Student: Which surface does this nanobody cover on its target, a bacterial DUF5615 domain-containing protein?

Target: MTPVRFLFDEDCNARIVRGIRRRTSKFDLITIHESGLDSAKDFDVLAHAAMEGRVVVSHDVRTMTVYANFRLLAGLPMAGLLLIPQTYPVGQAIEDLLLIAEVSTAEEWQGRVIFLPL

Starting nanobody: QVQLVESGGGLVQAGGSLRLSCAASGISGPIKYMAWYRQDPGKQRALVARILSELLPRYDDSVKGRFTISRDNAKNTVHLQMNSLKPEDTAVYYCNARGSYRLDSYWGQGTQVTVSS

Computed backbone of the complex, before any changes:
């Protein structure tokens, strides 16, 4: 069983990433900036994440959902998309992400689009 | 104080069905993870099925295709639909719920499922 790995989209609240990293070193995440993808369009972010087997975490509920669904309808790989509303409390997002990483696997996320709150 | 109450267990003939239910009370908000475990005499509890939110079910290989986990988030209730029951499904079944990372794990008292030949 393969642990879940994440790619945080550039519009995702940086406090979430910092909060996770303060809590543990065992959460496998990388940001768009750390990936060298600062200029990449959302569609290319999903393609890159699929190649790396990473679930994309984003606040972009509309645009990312459209692109993820397009990839699925076209039969293209989609490793998973987790959508966090802009208004969702940062502390709760951190707790939810930590739970997801503990109890789920990369295989469960293939082709899935999931919204917080859980 | 948080309580999980299982129901729906009992005696059933092989090939039959049961629907287990677990209702959580004493919780101020929604529970995000709910699961069913089984315990055989002398063994640790083993995961049968779990659901994260309403959308991410996972099953032990021995029950795939026969059991279905579902939940009603509005009521903090989880169900296990157990179809095509076999004598080896006989066990005490426990409901488990987790509301946050690592520390908020709650258990029910267990409900007996007995499947006769």
């Amino acid at each position: 069983m393969t642990p879940v790995r994440f790619l945080f989209d550039e519009d995702c609240n940086a406090r979430i990433v910092r909060g996770i990293r303060r809590r543990t070193s065992k959460f496998d995440l990388i940001t768009i900036h750390e990936s060298g993808l600062d200029s990449a369009k959302d569609f290319d972010v999903l393609a890159h994440a699929a190649m790396e087997g990473r679930v994309v975490v984003s606040h972009d509920v509309r645009t990312m959902t459209v692109y993820a669904n397009f990839r699925l309808l076209a039969g293209l790989p989609m490793a998973g998309l987790l959508l966090i509303p802009q208004t969702y409390p940062v502390g709760q997002a951190i707790e939810d992400l930590l739970l997801i990483a503990e109890v789920s696997t990369a295989e469960e996320w293939q082709g899935r689009v999931i919204f917080l709150p859980l | 104080q948080v309580q999980l109450v299982e129901s729906g267990g009992g005696l059933v003939q092989a090939g039959g069905s049961l629907r287990l239910s677990c209702a959580a009370s004493g919780i101020s908000g929604p529970i995000k993870y709910m699961a069913w475990y089984r315990q055989d005499p002398g063994k640790q509890r083993a995961l049968v099925a779990r659901i994260l939110s309403e959308l991410l079910p996972r099953y032990d290989d021995s029950v795939k295709g026969r059991f279905t986990i579902s939940r009603d988030n509005a009521k903090n209730t989880v169900h296990l639909q157990m179809n095509s029951l076999k004598p080896e499904d006989t066990a005490v079944y426990y409901c488990n719920a987790r509301g946050s990372y690592r520390l908020d794990s709650y258990w029910g008292q267990g409900t007996q499922v007995t499947v006769s030949s």

Tutor: Mainly a helix bearing hydrophobic and acidic side chains, plus a neighboring strand and the C-terminus. All structures and binding effects here are computed, not measured. Numbering is sequential along each chain, without an antibody scheme.

Student: What does Y33W do in CDR1?

Tutor: Computed binding goes down. The binder's Y33 rests against target V103, whereas tryptophan leaves no reliable binding arrangement. Its larger ring may not fit beside the helix.

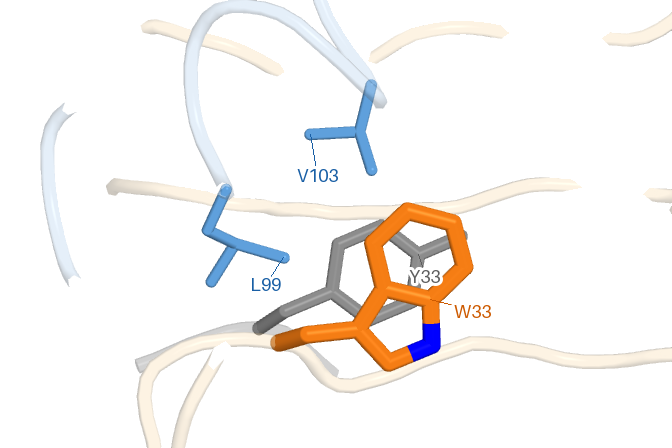
Y33W near target L99 and V103, with the old side chain gray, the new one orange and target residues blue. In every panel, a dashed line is a polar contact in that particular model; the description keeps to bonds found in a majority of the models.

Student: And L55F in CDR2 with R98Q in CDR3?

Tutor: The pair is computed to be unfavorable. Binder L55 touches target I114 and hydrogen-bonds through its backbone to R112, while binder R98 forms a salt bridge with target E102. Neutral glutamine cannot replace that charge, but the new complex is too uncertain to separate the swaps.

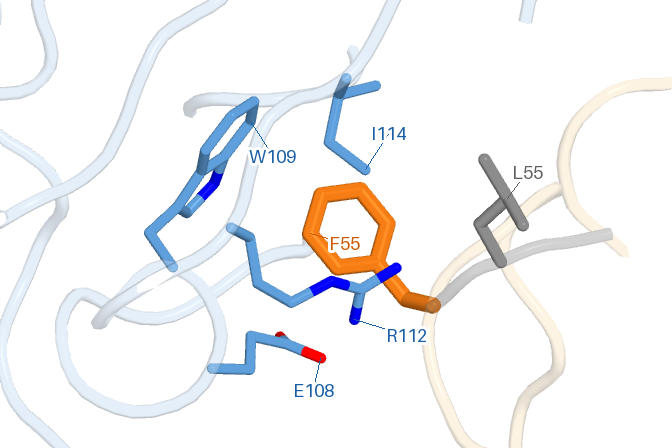
L55F beside target E108, W109, R112 and I114.

Student: What about K32H in CDR1 with R58F in CDR2?

Tutor: Computed binding goes down sharply. Binder K32 hydrogen-bonds to target Y88 and pairs with D96; binder R58 pairs with target E108. Trading both positive charges for rings plausibly costs two salt bridges, though no dependable structure emerges.

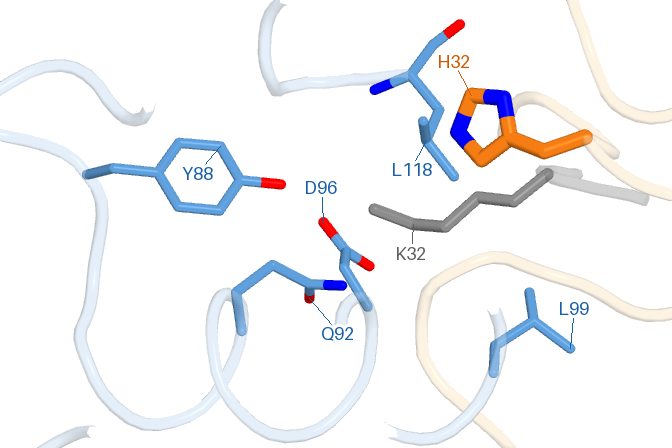
K32H among target Y88, D96, L99 and L118.

Student: How does E54D fare in CDR2?

Tutor: Computed binding is essentially unchanged. Neither acid holds a steady contact with the target. Binder L52 and L56 lose some hydrophobic contacts without evident cost, and the starting sequence remains the working design.

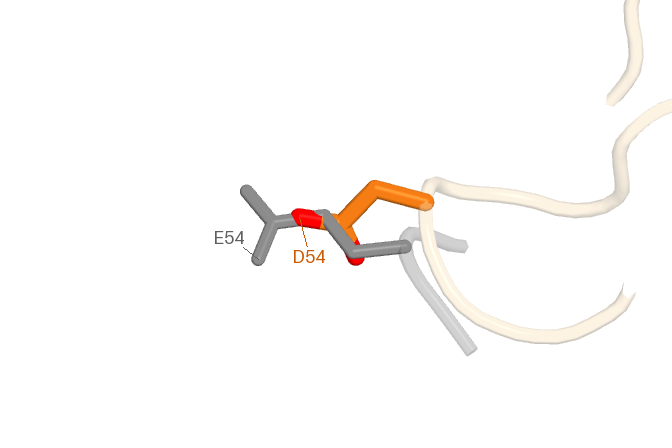
E54D, with no target residue close enough to draw.

Student: What about R98W alone?

Tutor: It is computed to be unfavorable. The binder loses the charge that pairs with target E102, and its placement becomes uncertain. As a lone swap, this supports a role for the arginine, although tryptophan's bulk could also matter.

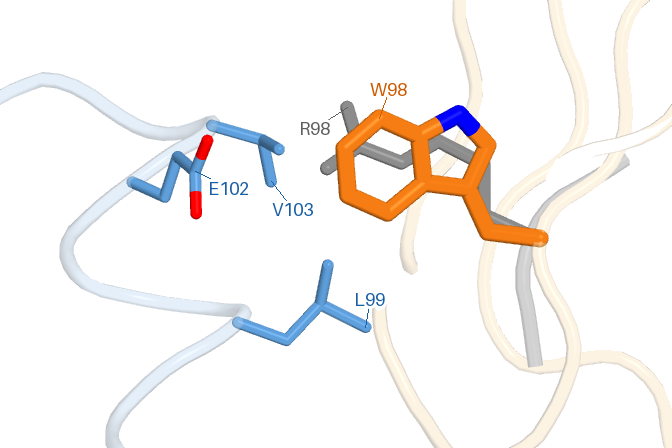
R98W near target L99, E102 and V103.

Student: And K32I with L56D in CDR2?

Tutor: Computed binding goes down a long way, with no trustworthy complex. Isoleucine cannot make the lysine's polar bonds to target Y88 and D96, and aspartate puts a charge where leucine lay against target W109 and I114. Either could be responsible.

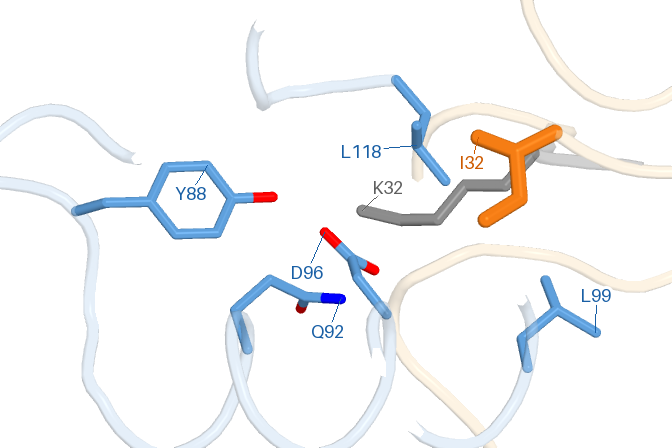
K32I among target Y88, D96, L99 and L118.

Student: What happens with E54V and, in CDR3, R102S?

Tutor: Computed binding goes up, and this becomes the working design. Where glutamate had no steady partner, valine nestles against hydrophobic target I114 and L118. Where arginine only grazed target E102, the small serine hydrogen-bonds to target R23 and E95. Both could contribute, apparently outweighing losses such as binder L55's backbone bond.

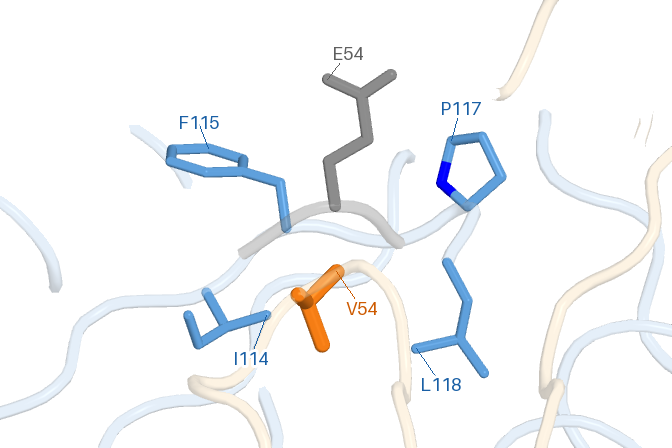
E54V near target I114, F115, P117 and L118, with the old binder overlaid on the new pose.

Student: From there, what do Y33T and S102G do?

Tutor: Together they are computed to be unfavorable. Binder Y33 now covers target L99 and V103, but the shorter threonine only brushes L99. Glycine, lacking serine's hydroxyl, keeps none of the bonds to target R23 and E95. Both losses probably count.

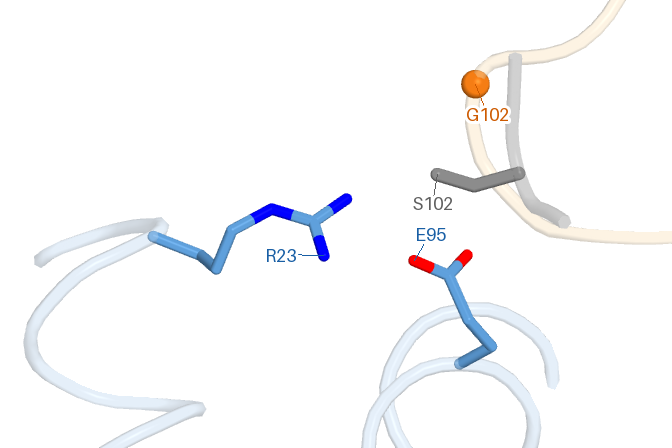
S102G beside target R23 and E95.

Student: And L55G?

Tutor: Computed binding goes up, so the swap joins the working design. Leucine's contacts with target E108 and W109 disappear, but binder L56 takes over against W109, and binder Y101 gains a backbone bond to target E95. Some other contacts are lost; glycine may simply let CDR2 settle more comfortably.

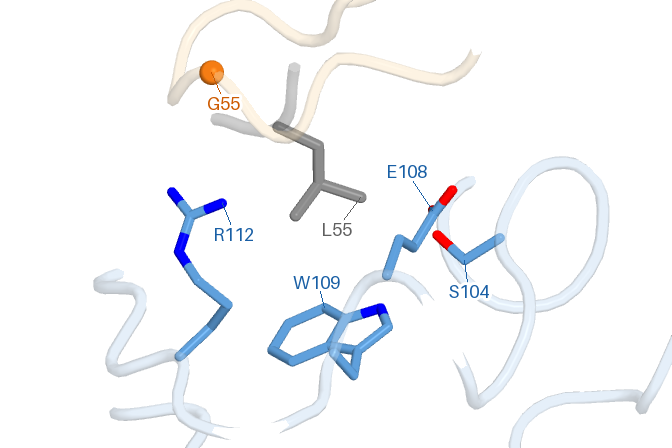
L55G near target S104, E108, W109 and R112.

Student: What about V54W with R98I?

Tutor: This design is computed to be strongly unfavorable, with no well-defined complex. Tryptophan may overcrowd the spot valine fills against target I114 and L118. Isoleucine might mimic the arginine's contact with target L99, but not its salt bridge to E102.

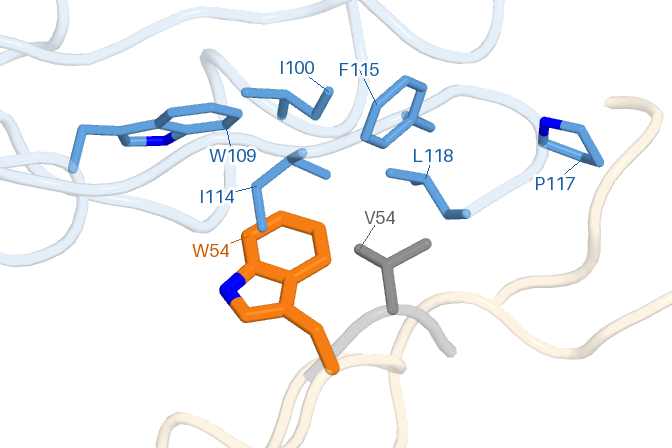
V54W among target W109, I114, F115 and L118.

Student: How about S100G in CDR3?

Tutor: Computed binding goes down. The serine only skims target E95, and glycine has no steady contact. However, neighboring binder Y101 loses its packing and backbone bond with E95, and binder R98 leaves target L99. Serine may help hold the loop's shape.

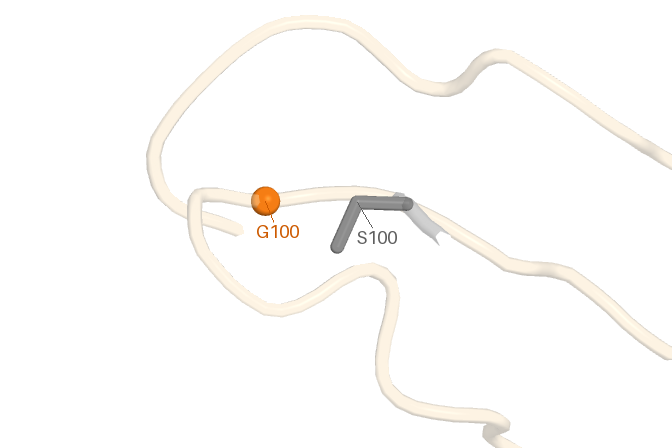
S100G, with the old binder overlaid on the new pose and no target residue near enough to show.

Student: What do R58K and, in CDR3, Y101V give?

Tutor: A large drop in computed binding. Lysine keeps the arginine's contact with target E108. But the tyrosine spans target E95, L98, L99 and E102, while valine hardly reaches E95, and binder S102 loses its backbone bond too. The missing ring is the likelier cause, though it isn't isolated.

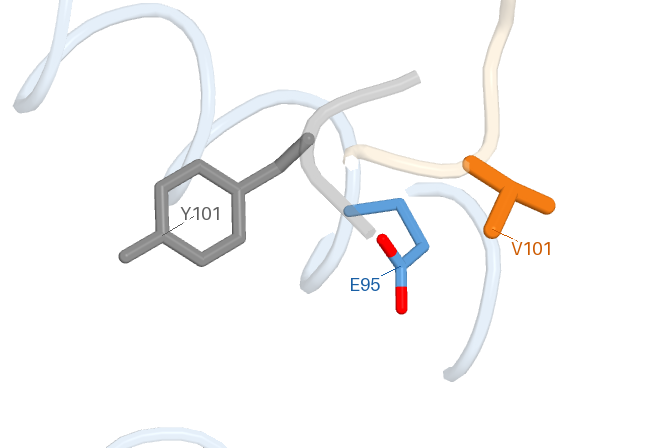
Y101V near target E95, with the old binder overlaid on the new pose.

Student: And Y33L with R58G?

Tutor: The pair is computed to be favorable and enters the working design. At this stage the tyrosine touches only target V103; leucine reaches L99 as well, as does binder L52. Glycine gives up most contact with target E108, but the arginine was no longer forming a salt bridge there. A snugger hydrophobic fit could explain the gain, though neither swap can take sole credit.

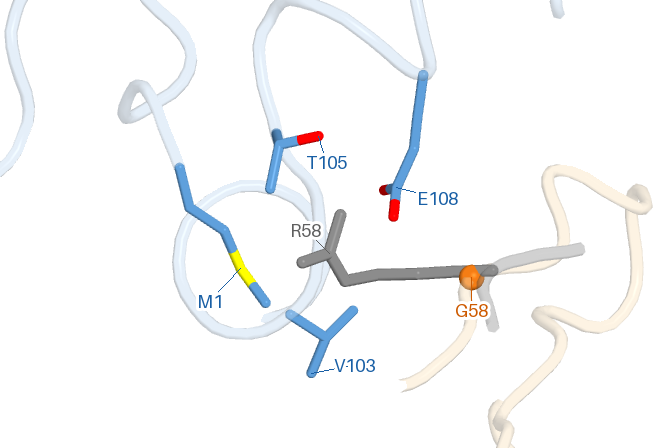
R58G near target M1, V103, T105 and E108.

Student: What about P57S in CDR2 with R98K?

Tutor: Computed binding goes down steeply. Proline and serine both touch the target only lightly, but lysine, despite its charge, keeps neither of the arginine's contacts with target L99 and E102. The binder shifts, and its R50 pairs with E102 instead. Arginine's reach, proline's stiffness or both may be needed.

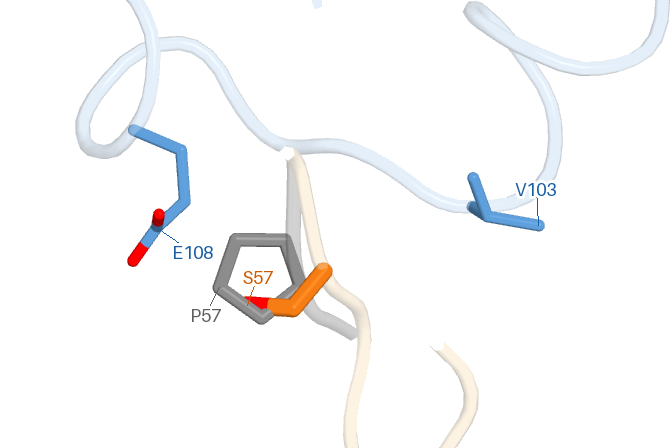
P57S near target V103 and E108, with the old binder overlaid on the new pose.

Student: And L56N with Y101F?

Tutor: They are computed to be very unfavorable. Asparagine trades leucine's packing against target E108, W109 and R112 for a hydrogen bond to R112. Phenylalanine loses the tyrosine's seat on the helix, merely grazing target Q92, and binder S102 loses bonds to target R23 and E95. The tyrosine's hydroxyl may matter, but the accompanying swap leaves that open.

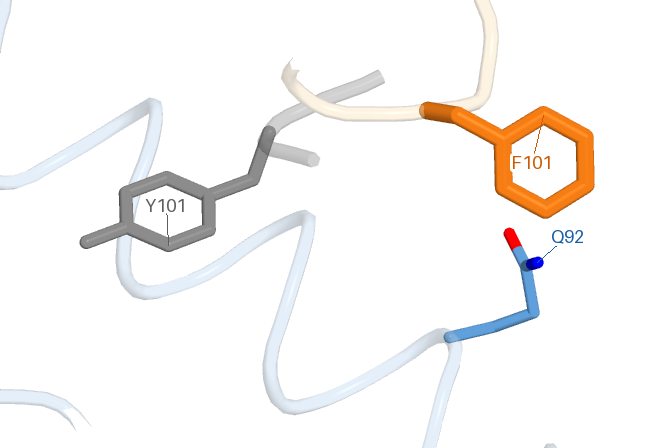
Y101F near target Q92, with the old binder overlaid on the new pose.

Student: How do K32V and V54Y fare?

Tutor: Computed binding goes down markedly, and no credible arrangement remains. Valine cannot reproduce the lysine's bonds to target Y88 and D96, while tyrosine may be too large for the spot beside target I114 and L118.

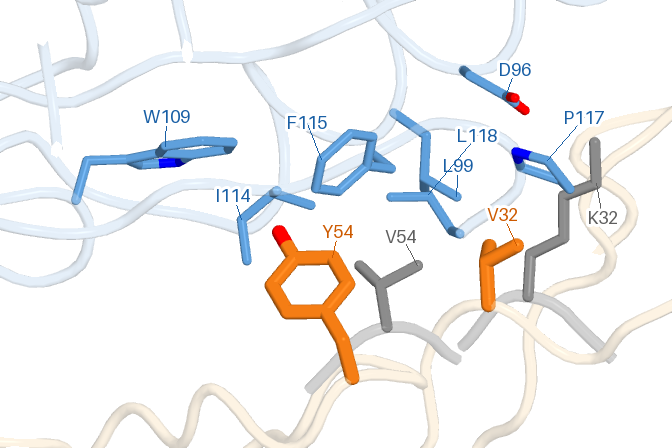
K32V and V54Y near target D96, L99, I114 and L118.

Student: What about L52W and S53F in CDR2?

Tutor: Computed binding goes down. Tryptophan extends leucine's contacts from target L99 and V103 to I100 and L118, and phenylalanine makes a backbone bond to L118, which serine scarcely touched. Yet binder K32, V54 and L56 lose contacts with target L118, I114 and E108, respectively. The large rings may displace their neighbors.

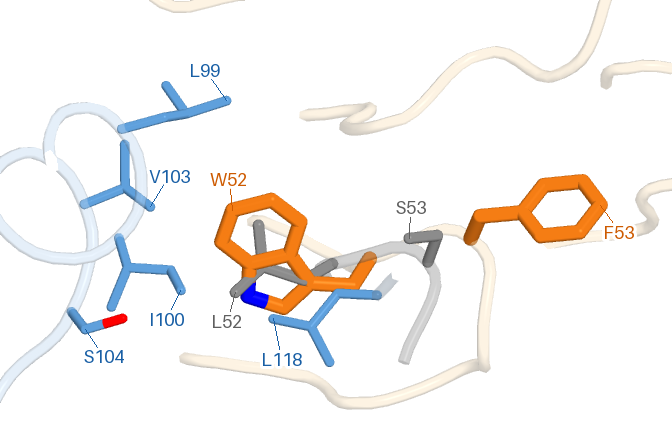
L52W and S53F near target L99, I100, V103 and L118.

Student: Which design comes out best overall?

Tutor: The one carrying Y33L, E54V, L55G, R58G and R102S. Its computed binding is far above the start's, with a confidently predicted interface.

Its sequence: QVQLVESGGGLVQAGGSLRLSCAASGISGPIKLMAWYRQDPGKQRALVARILSVGLPGYDDSVKGRFTISRDNAKNTVHLQMNSLKPEDTAVYYCNARGSYSLDSYWGQGTQVTVSS

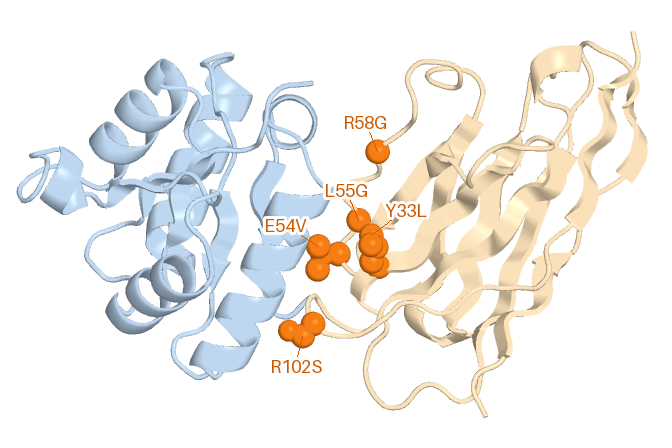
The final complex, with the target pale blue, the binder pale orange and side chains that differ from the start as orange spheres.

Student: So what does this target want from a binder?

Tutor: The predictions favor a compact hydrophobic center: binder L33 and L52 on target L99 and V103, binder V54 on target I114 and L118, and binder L56 against target W109.

Around it, they favor long, positive side chains facing acids: binder K32 for target D96, R50 for target E108, and R98 for target E102. In CDR3, they favor tyrosine at 101 lying along the helix, serine at 102 bonding to target R23 and E95, and serine at 100, perhaps for loop shape. Glycine suffices at binder positions 55 and 58.

They argue against enlarging the binder's residues at 33, 52 or 54 to bulky aromatics, making 56 polar, or replacing K32, R98 or Y101, even with similar side chains. Much of that evidence comes from paired swaps, so the individual preferences remain inferences.